Reading a nanobody interface, change by change

The target is a Cro/Cl family transcriptional regulator from Burkholderiales.

Target sequence: MKHPIEKAAEIAGSEKALADWLGVTKAAVWQWKQEGRQPPIEHCPVIEKKTGGVVSRRELRPNDWAQIWPELVPLGQQELPNV

Starting nanobody, numbered sequentially along the chain: QVQLVESGGGLVQAGGSLRLSCAASGRTSSLKLMGWFRQAQGKEREFVATIIVRVGRTYYTNSVKGRFTISRDDATNTVYLQMNSLKPEDTAIYYCAASGRVNVDLISKEDFYDYWGQGTQVTVSS

The two are predicted to dock like this:
């Protein structure tokens, strides 16, 4: 499985192009691909927007996207209140 | 190494419809963006519409919204431009264009597209 940051870099054209989109270094982009790392919260919407949705915030932060962006949780997956 | 071949141009009366096709061949798996530009006689080439291949999201220039629809057939690597309610000012050579990249801020810029077809003439008579 291709890392979502690798996918975003391919879509941008290079890791440098992705870094330029976000105003970070190539080294920072490379570090996000390492075990236990992930792109910062503030960069995920920019990646999603510039890729036209090909790389989503959900896949960039799979373990905590729903807590960060609760508005993205589909209505049918939300916990119903006690009714 | 990608080749783009347009078809479907022709003469049509104002208010009519026409469907353009663009078939891609070669290293088509690298393509991420496919779209259409047009050039009227004496004018610079201008953006018409584009589609992001993997997700199907579409973008249009304002003058064609509601009248033109871009679509793609996944099986054939073919992109279509359905043109309805045609006006004489839609008369132009229509070019298919493609890119191996996506940047939504640059989708209307010709320099962002690396591959181009030969163009197909669309003429809308009054």
């Amino acid at each position: 499985m291709k890392h979502p940051i690798e996918k975003a870099a391919e879509i941008a054209g290079s890791e440098k192009a992705l870094a330029d989109w976000l105003g970070v270094t190539k080294a920072a982009v490379w570090q996000w691909k390492q075990e236990g790392r992930q792109p910062p919260i503030e960069h995920c919407p920019v990646i999603e927007k510039k890729t036209g949705g090909v790389v989503s915030r959900r896949e960039l932060r799979p373990n905590d996207w729903a807590q960060i962006w609760p508005e993205l949780v589909p209505l049918g997956q939300q916990e119903l209140p006690n009714v | 190494q990608v080749q783009l071949v347009e078809s479907g141009g022709g003469l049509v009366q104002a208010g009519g419809s026409l469907r353009l096709s663009c078939a891609a061949s070669g290293r088509t798996s690298s393509l991420k963006l496919m779209g259409w530009f047009r050039q009227a006689q004496g004018k610079e080439r201008e953006f018409v519409a584009t589609i992001i291949v993997r997700v199907g999201r579409t973008y249009y220039t304002n003058s064609v919204k509601g009248r033109f629809t871009i679509s793609r057939d996944d099986a054939t690597n073919t992109v279509y431009l359905q043109m309805n309610s045609l006006k004489p000012e839609d008369t132009a050579i229509y070019y298919c264009a493609a890119s191996g990249r996506v940047n939504v801020d640059l989708i209307s810029k010709e320099d962002f597209y690396d591959y181009w077809g030969q163009g197909t003439q669309v003429t809308v008579s009054s």

All structures and outcomes here are computed predictions rather than measurements, and real binding may differ.

Round 1. Problem: With I52Q in CDR2, is the nanobody predicted to hold the target as well as its parent, the best design so far? Solution: No, far less well. Binder I52 rests against target G52, and with glutamine the model finds no convincing complex. Glycine has no side chain, so its neighbour meets bare backbone, which a compact, nonpolar group may cover better than a flexible amide.

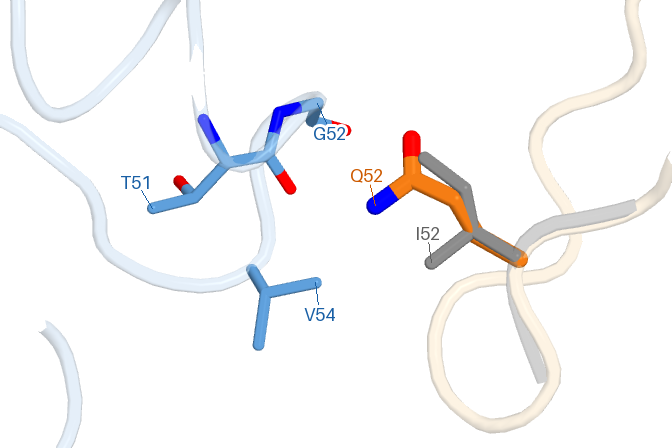
Binder change I52Q with target T51, G52 and V54, showing the old side chain in gray, the new one in orange and target residues in blue. Dashes in these pictures mark polar contacts in a single prediction; the text counts only contacts that most of the models share.

Round 2. Problem: Rank D105P, in CDR3, against the parent: which is expected to bind more strongly? Solution: The parent, by a wide margin. Binder D105 forms a salt bridge with target K50, while the variant has no reliable placement. Proline removes the negative charge and also constrains the backbone, so either could be responsible.

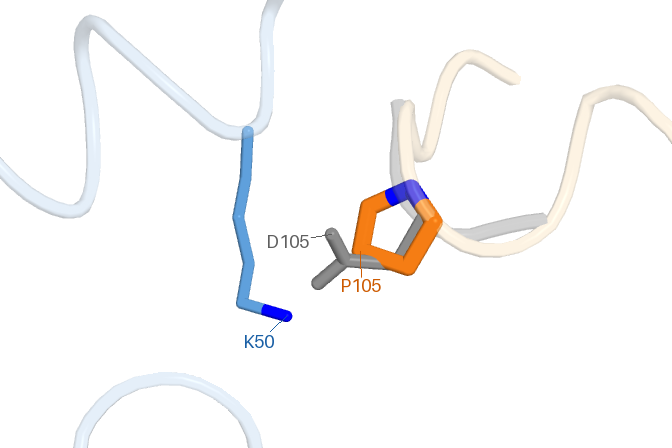
Binder change D105P with target K50.

Round 3. Problem: Is predicted binding gained or reduced with D105I? Solution: Greatly reduced, and the docking becomes uncertain. Isoleucine lacks proline's ring, yet it too cannot pair with target K50. The lost salt bridge is the likely common cause.

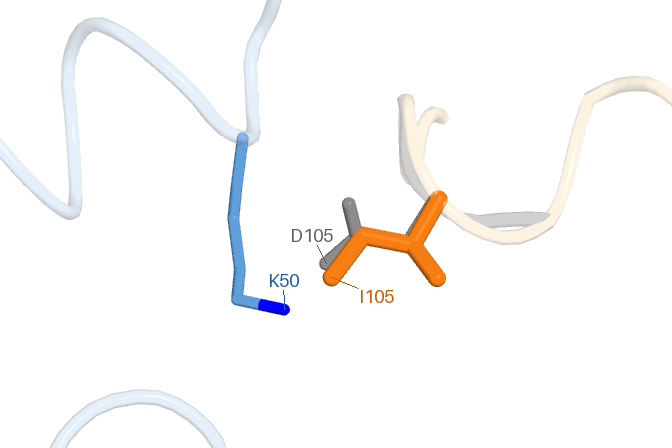
Binder change D105I with target K50.

Round 4. Problem: Does the CDR3 variant R101E still hold on as well in the model? Solution: No, its hold is much weaker. Binder R101 lies against target A12 and G13, where a helix ends; glutamate yields no trustworthy arrangement. Helix ends of this kind expose backbone carbonyl oxygens, which may welcome a positive charge and repel a negative one.

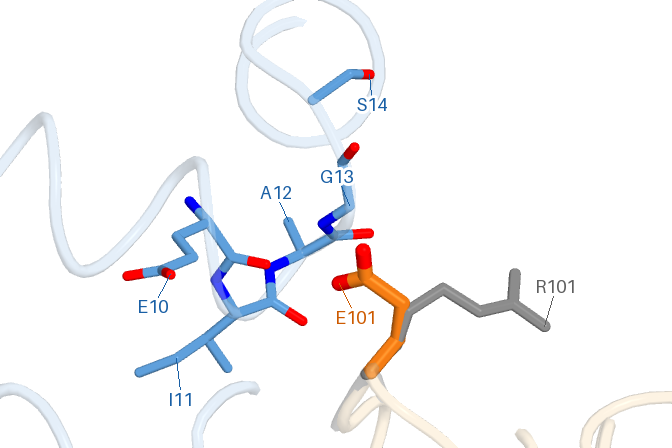
Binder change R101E with target E10, I11, A12, G13 and S14.

Round 5. Problem: Which ranks as the stronger predicted binder, V102L in CDR3 or the parent? Solution: The parent, by far. Binder V102 nestles against target I11 and T51 and makes a backbone-to-backbone hydrogen bond with I11. Leucine is also hydrophobic, yet leaves the complex unresolved. It branches one carbon farther from the backbone, so shape may be the difficulty.

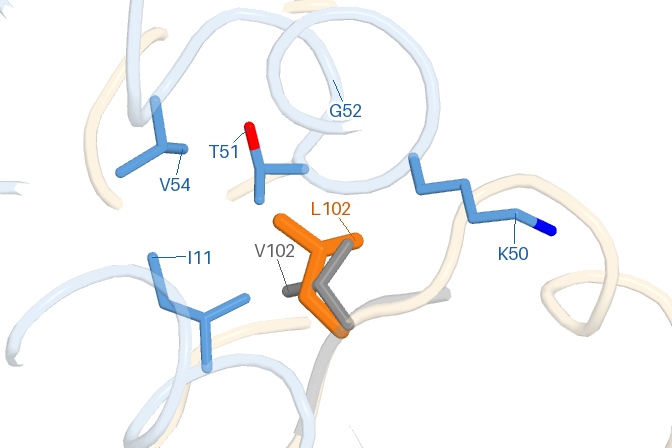
Binder change V102L with target I11, K50 and T51.

Round 6. Problem: Does V104Y, also in CDR3, raise or lower the expected affinity? Solution: It lowers it sharply. Binder V104 sits against target K50, and their backbones share a hydrogen bond. The model cannot place the tyrosine variant with confidence, perhaps because a bulky ring keeps the backbones apart.

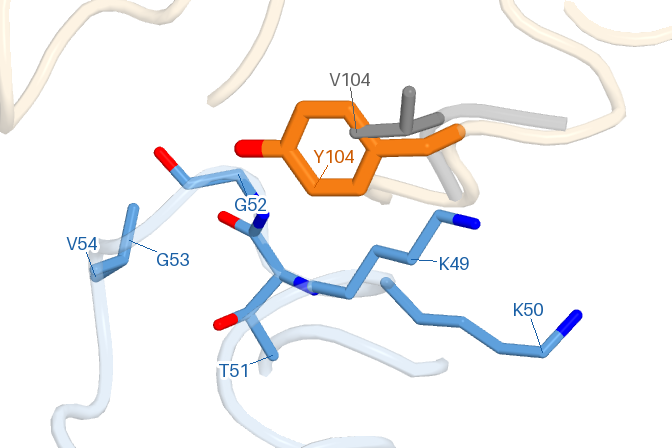
Binder change V104Y with target K49, K50, T51 and G52.

Round 7. Problem: Is V102I predicted to grip the target as well as the parent does? Solution: Yes, and even better. Isoleucine keeps the backbone hydrogen bond to target I11 and the packing against I11 and T51, so no new partner explains the gain. Unlike leucine, it retains valine's branch at the beta carbon, and its extra carbon may fill the space more snugly. V102I is carried forward in the new parent.

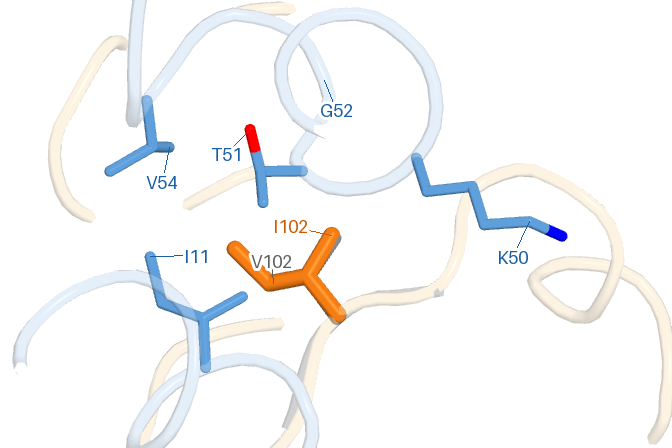
Binder change V102I with target I11, K50 and T51.

Round 8. Problem: Rank R101K against the parent: which does the model prefer? Solution: Neither; they look about equivalent. Lysine covers target A12 and G13 as arginine does, suggesting that either long, positive side chain will serve. The parent keeps R101.

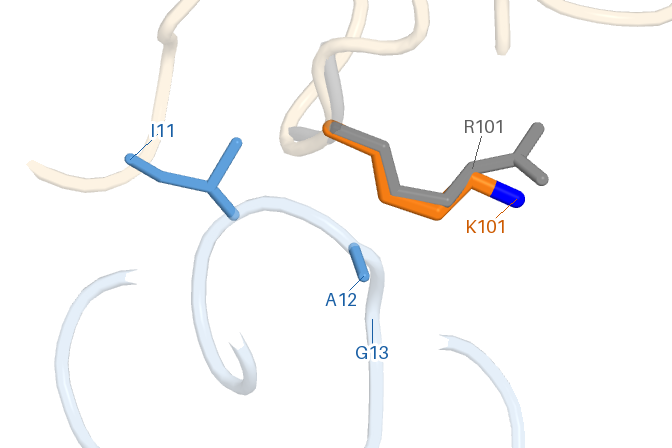
Binder change R101K with target I11, A12 and G13.

Round 9. Problem: Is computed binding gained or reduced with D105Q? Solution: Heavily reduced, with no dependable binding geometry. Glutamine can form hydrogen bonds but cannot replace the salt bridge to target K50. All three neutral replacements so far fare poorly, which points to charge, beyond mere polarity, as the requirement.

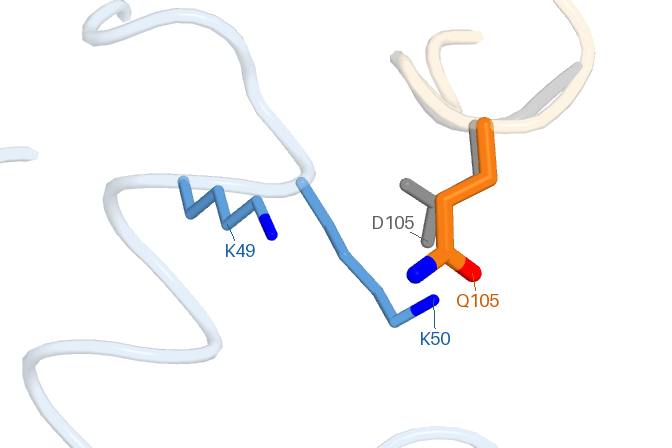
Binder change D105Q with target K49 and K50.

Round 10. Problem: With N103F in CDR3, is the target expected to be held as firmly? Solution: No, far less firmly. Binder N103 touches target W21. Putting one aromatic ring beside another might seem attractive, but no credible complex emerges. The space may suit only a small, polar side chain.

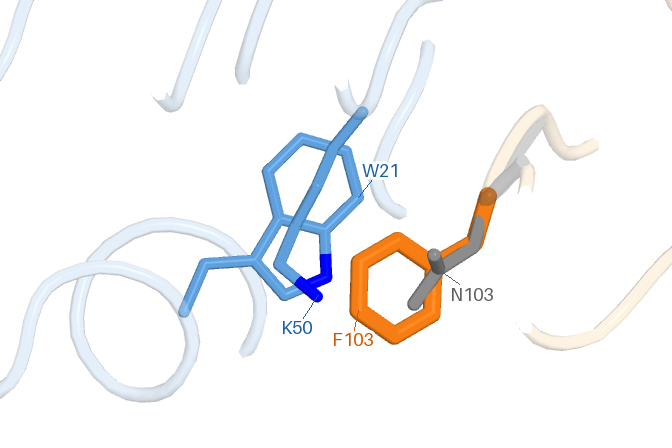
Binder change N103F with target W21 and K50.

Round 11. Problem: Between V104R and the parent, which is modelled to bind more strongly? Solution: The parent, and the gap is large. Valine's packing and backbone bond with target K50 give way to an uncertain pose. Arginine brings positive charge near a lysine, but neutral tyrosine also does badly, so excess size is the simpler inference.

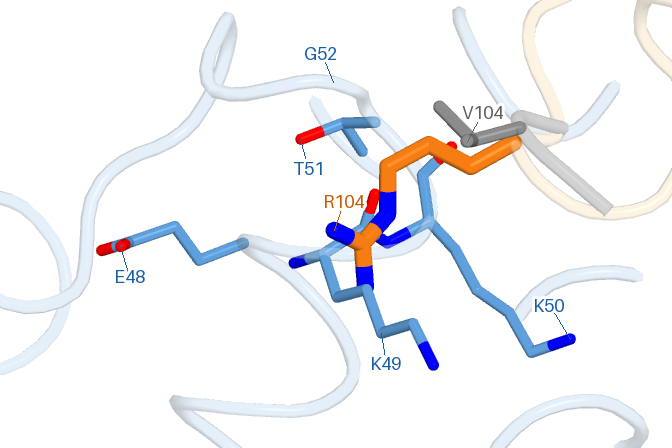
Binder change V104R with target E48, K49, K50 and T51.

Round 12. Problem: Does predicted binding rise or fall with R101D? Solution: It falls steeply, and the model cannot settle on a placement. Aspartate, like glutamate, gives up both reach and positive charge beside target A12 and G13. The two acids cannot tell us which loss matters more.

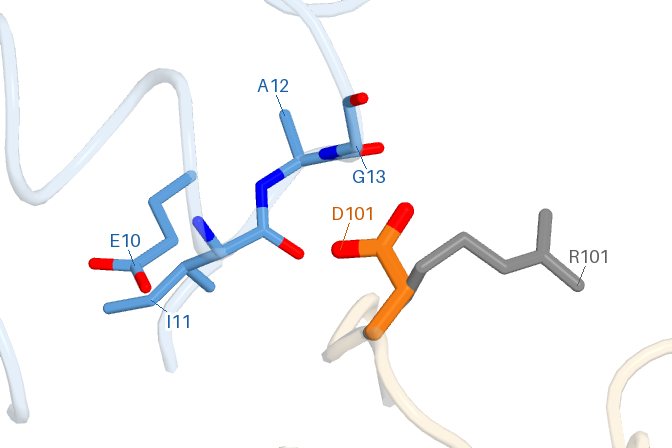
Binder change R101D with target E10, I11, A12 and G13.

Round 13. Problem: Does R101T keep the parent's predicted hold? Solution: No, it holds on much less well. Threonine is neutral, yet the contact with target A12 and G13 is no longer reliably modelled. Avoiding a negative charge is apparently not enough: only the long, basic side chains have served here.

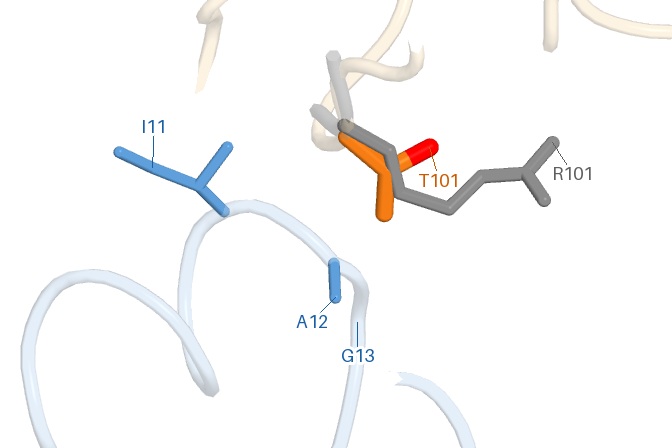
Binder change R101T with target I11, A12 and G13.

Round 14. Problem: Rank N103M against the parent: which has the higher expected affinity? Solution: The parent, by a long way. Methionine is more pliable than phenylalanine, but it also gives no well-defined complex. Both replace a short amide with a larger, greasy group, which this spot beside target W21 seems to disfavor.

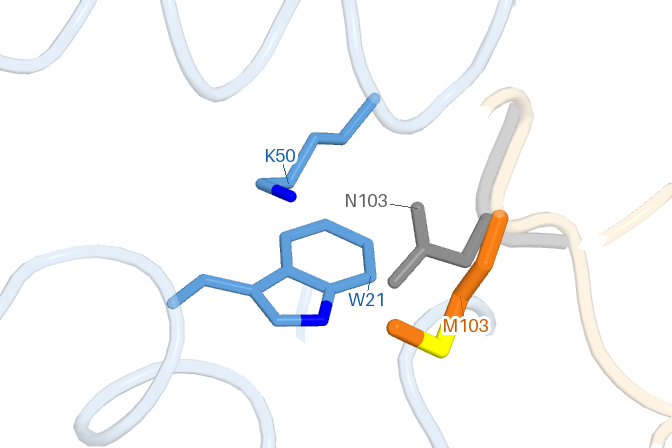
Binder change N103M with target W21 and K50.

Round 15. Problem: Is modelled binding gained or reduced with I102N? Solution: Strongly reduced, leaving the docking in doubt. Asparagine could in principle make the same backbone bond to target I11, but its polar amide is probably a poor substitute for isoleucine against I11 and T51. It also lacks the beta branch, as leucine does.

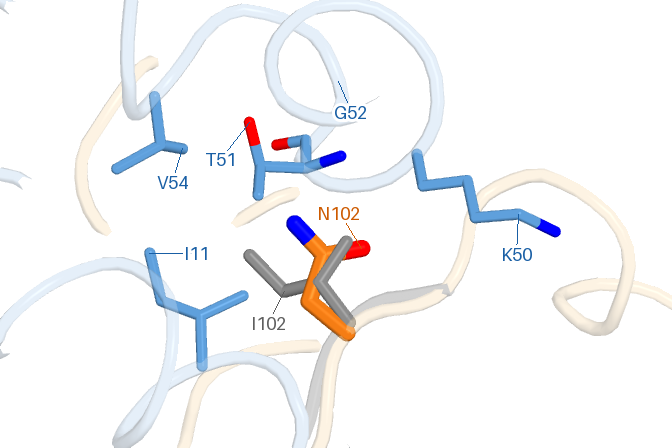
Binder change I102N with target I11, K50 and T51.

Round 16. Problem: Is the I52F variant expected to hold on as well as the parent? Solution: No, it is far weaker, with no convincing fit. Phenylalanine preserves the hydrophobic character next to target G52 but adds a broad, rigid ring. Taken with the glutamine result, this suggests that isoleucine's compact shape matters.

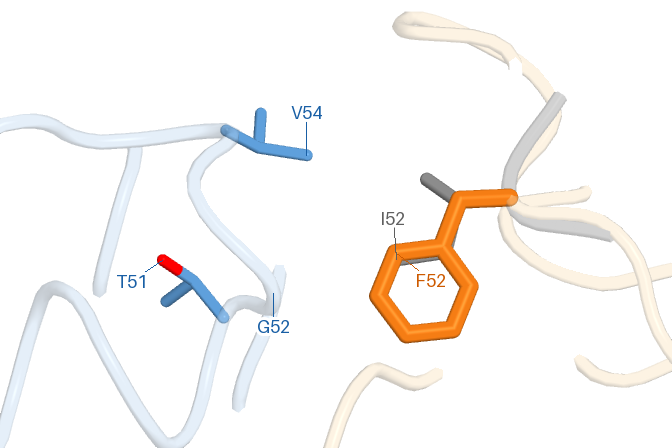
Binder change I52F with target T51, G52 and V54.

Round 17. Problem: Which is predicted to bind more strongly, N103D or the parent? Solution: The variant appears stronger. Asparagine only leans on target W21. Aspartate keeps that contact, adds a hydrogen bond to W21, and both touches target K50 and forms a salt bridge with it. Nearly the same shape now carries a complementary charge, which probably explains the gain. N103D joins V102I in the parent.

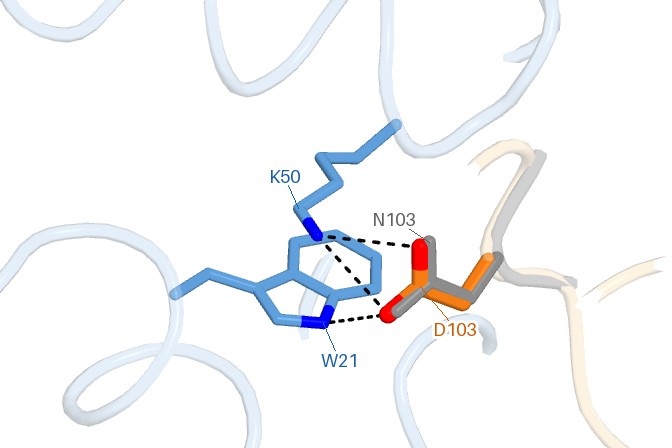
Binder change N103D with target W21 and K50.

Round 18. Problem: Does D103I add to predicted binding or take from it? Solution: It takes a great deal, and no reliable pose remains. Isoleucine can make neither the hydrogen bond to target W21 nor the salt bridge to target K50. Like phenylalanine and methionine, it puts hydrocarbon where a short, polar group seems to belong.

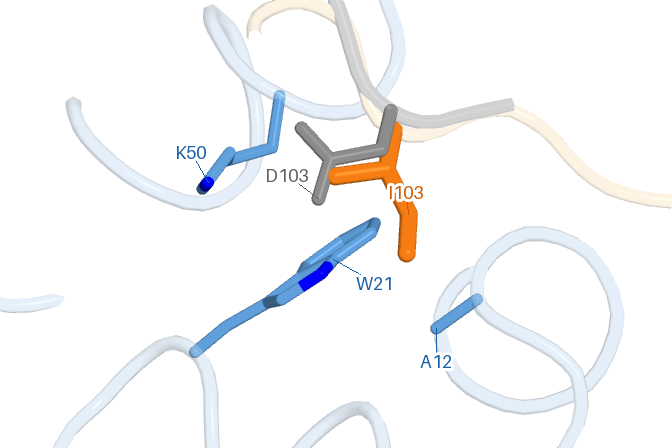
Binder change D103I with target A12, W21 and K50.

Round 19. Problem: With R54E in CDR2, does the nanobody hold on as well in the model? Solution: Yes, better still. Binder R54 touches target V54 but places its positive charge near target K7. Glutamate gives up the V54 contact and forms a salt bridge with K7. Turning repulsion into attraction likely outweighs the lost packing, and R54E is kept.

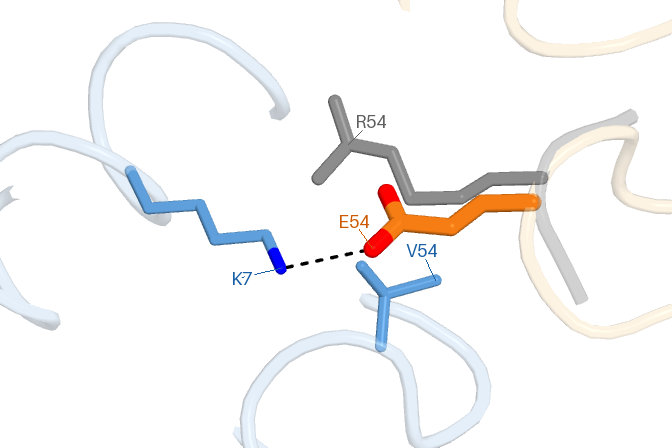
Binder change R54E with target K7 and V54.

The best design overall combines R54E, V102I and N103D. It is predicted to bind far better than the starting nanobody, with a confidently modelled interface.

Final sequence: QVQLVESGGGLVQAGGSLRLSCAASGRTSSLKLMGWFRQAQGKEREFVATIIVEVGRTYYTNSVKGRFTISRDDATNTVYLQMNSLKPEDTAIYYCAASGRIDVDLISKEDFYDYWGQGTQVTVSS

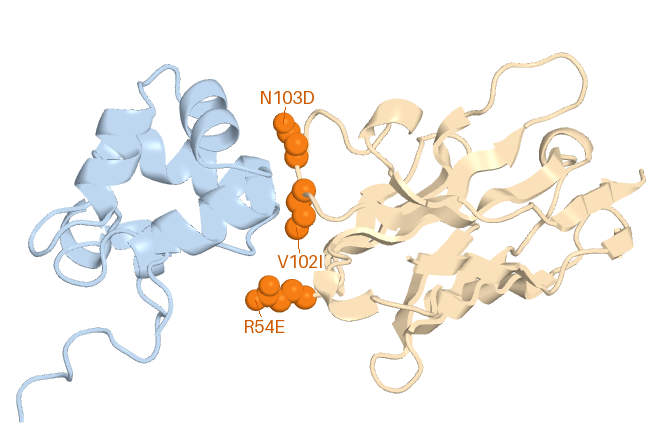
The whole final complex, with the target pale blue, the binder pale orange and the side chains that differ from the start as orange spheres.

What does this target want from a binder? The predictions favor acids facing its lysines: binder E54 opposite target K7, and binder D103 and D105 around target K50, with D103 also hydrogen bonding to target W21. They favor backbone hydrogen bonds from CDR3 to target I11 and K50, made by beta-branched, hydrophobic residues: isoleucine ahead of valine at binder 102, and valine at 104. Binder 101 suits arginine or lysine over target A12 and G13, and binder 52 suits isoleucine against target G52. Binder K32, V55 and R57 also touch target I11, V54 and G52 respectively, but are never varied, so their preferences remain unknown.

On the binder, the predictions argue against a positive charge at 54, short or acidic residues at 101, leucine or asparagine at 102, hydrophobic groups at 103, larger side chains at 52 and 104, and losing the acid at 105. They favor preserving the close fit while matching each charge to its neighbour on the target.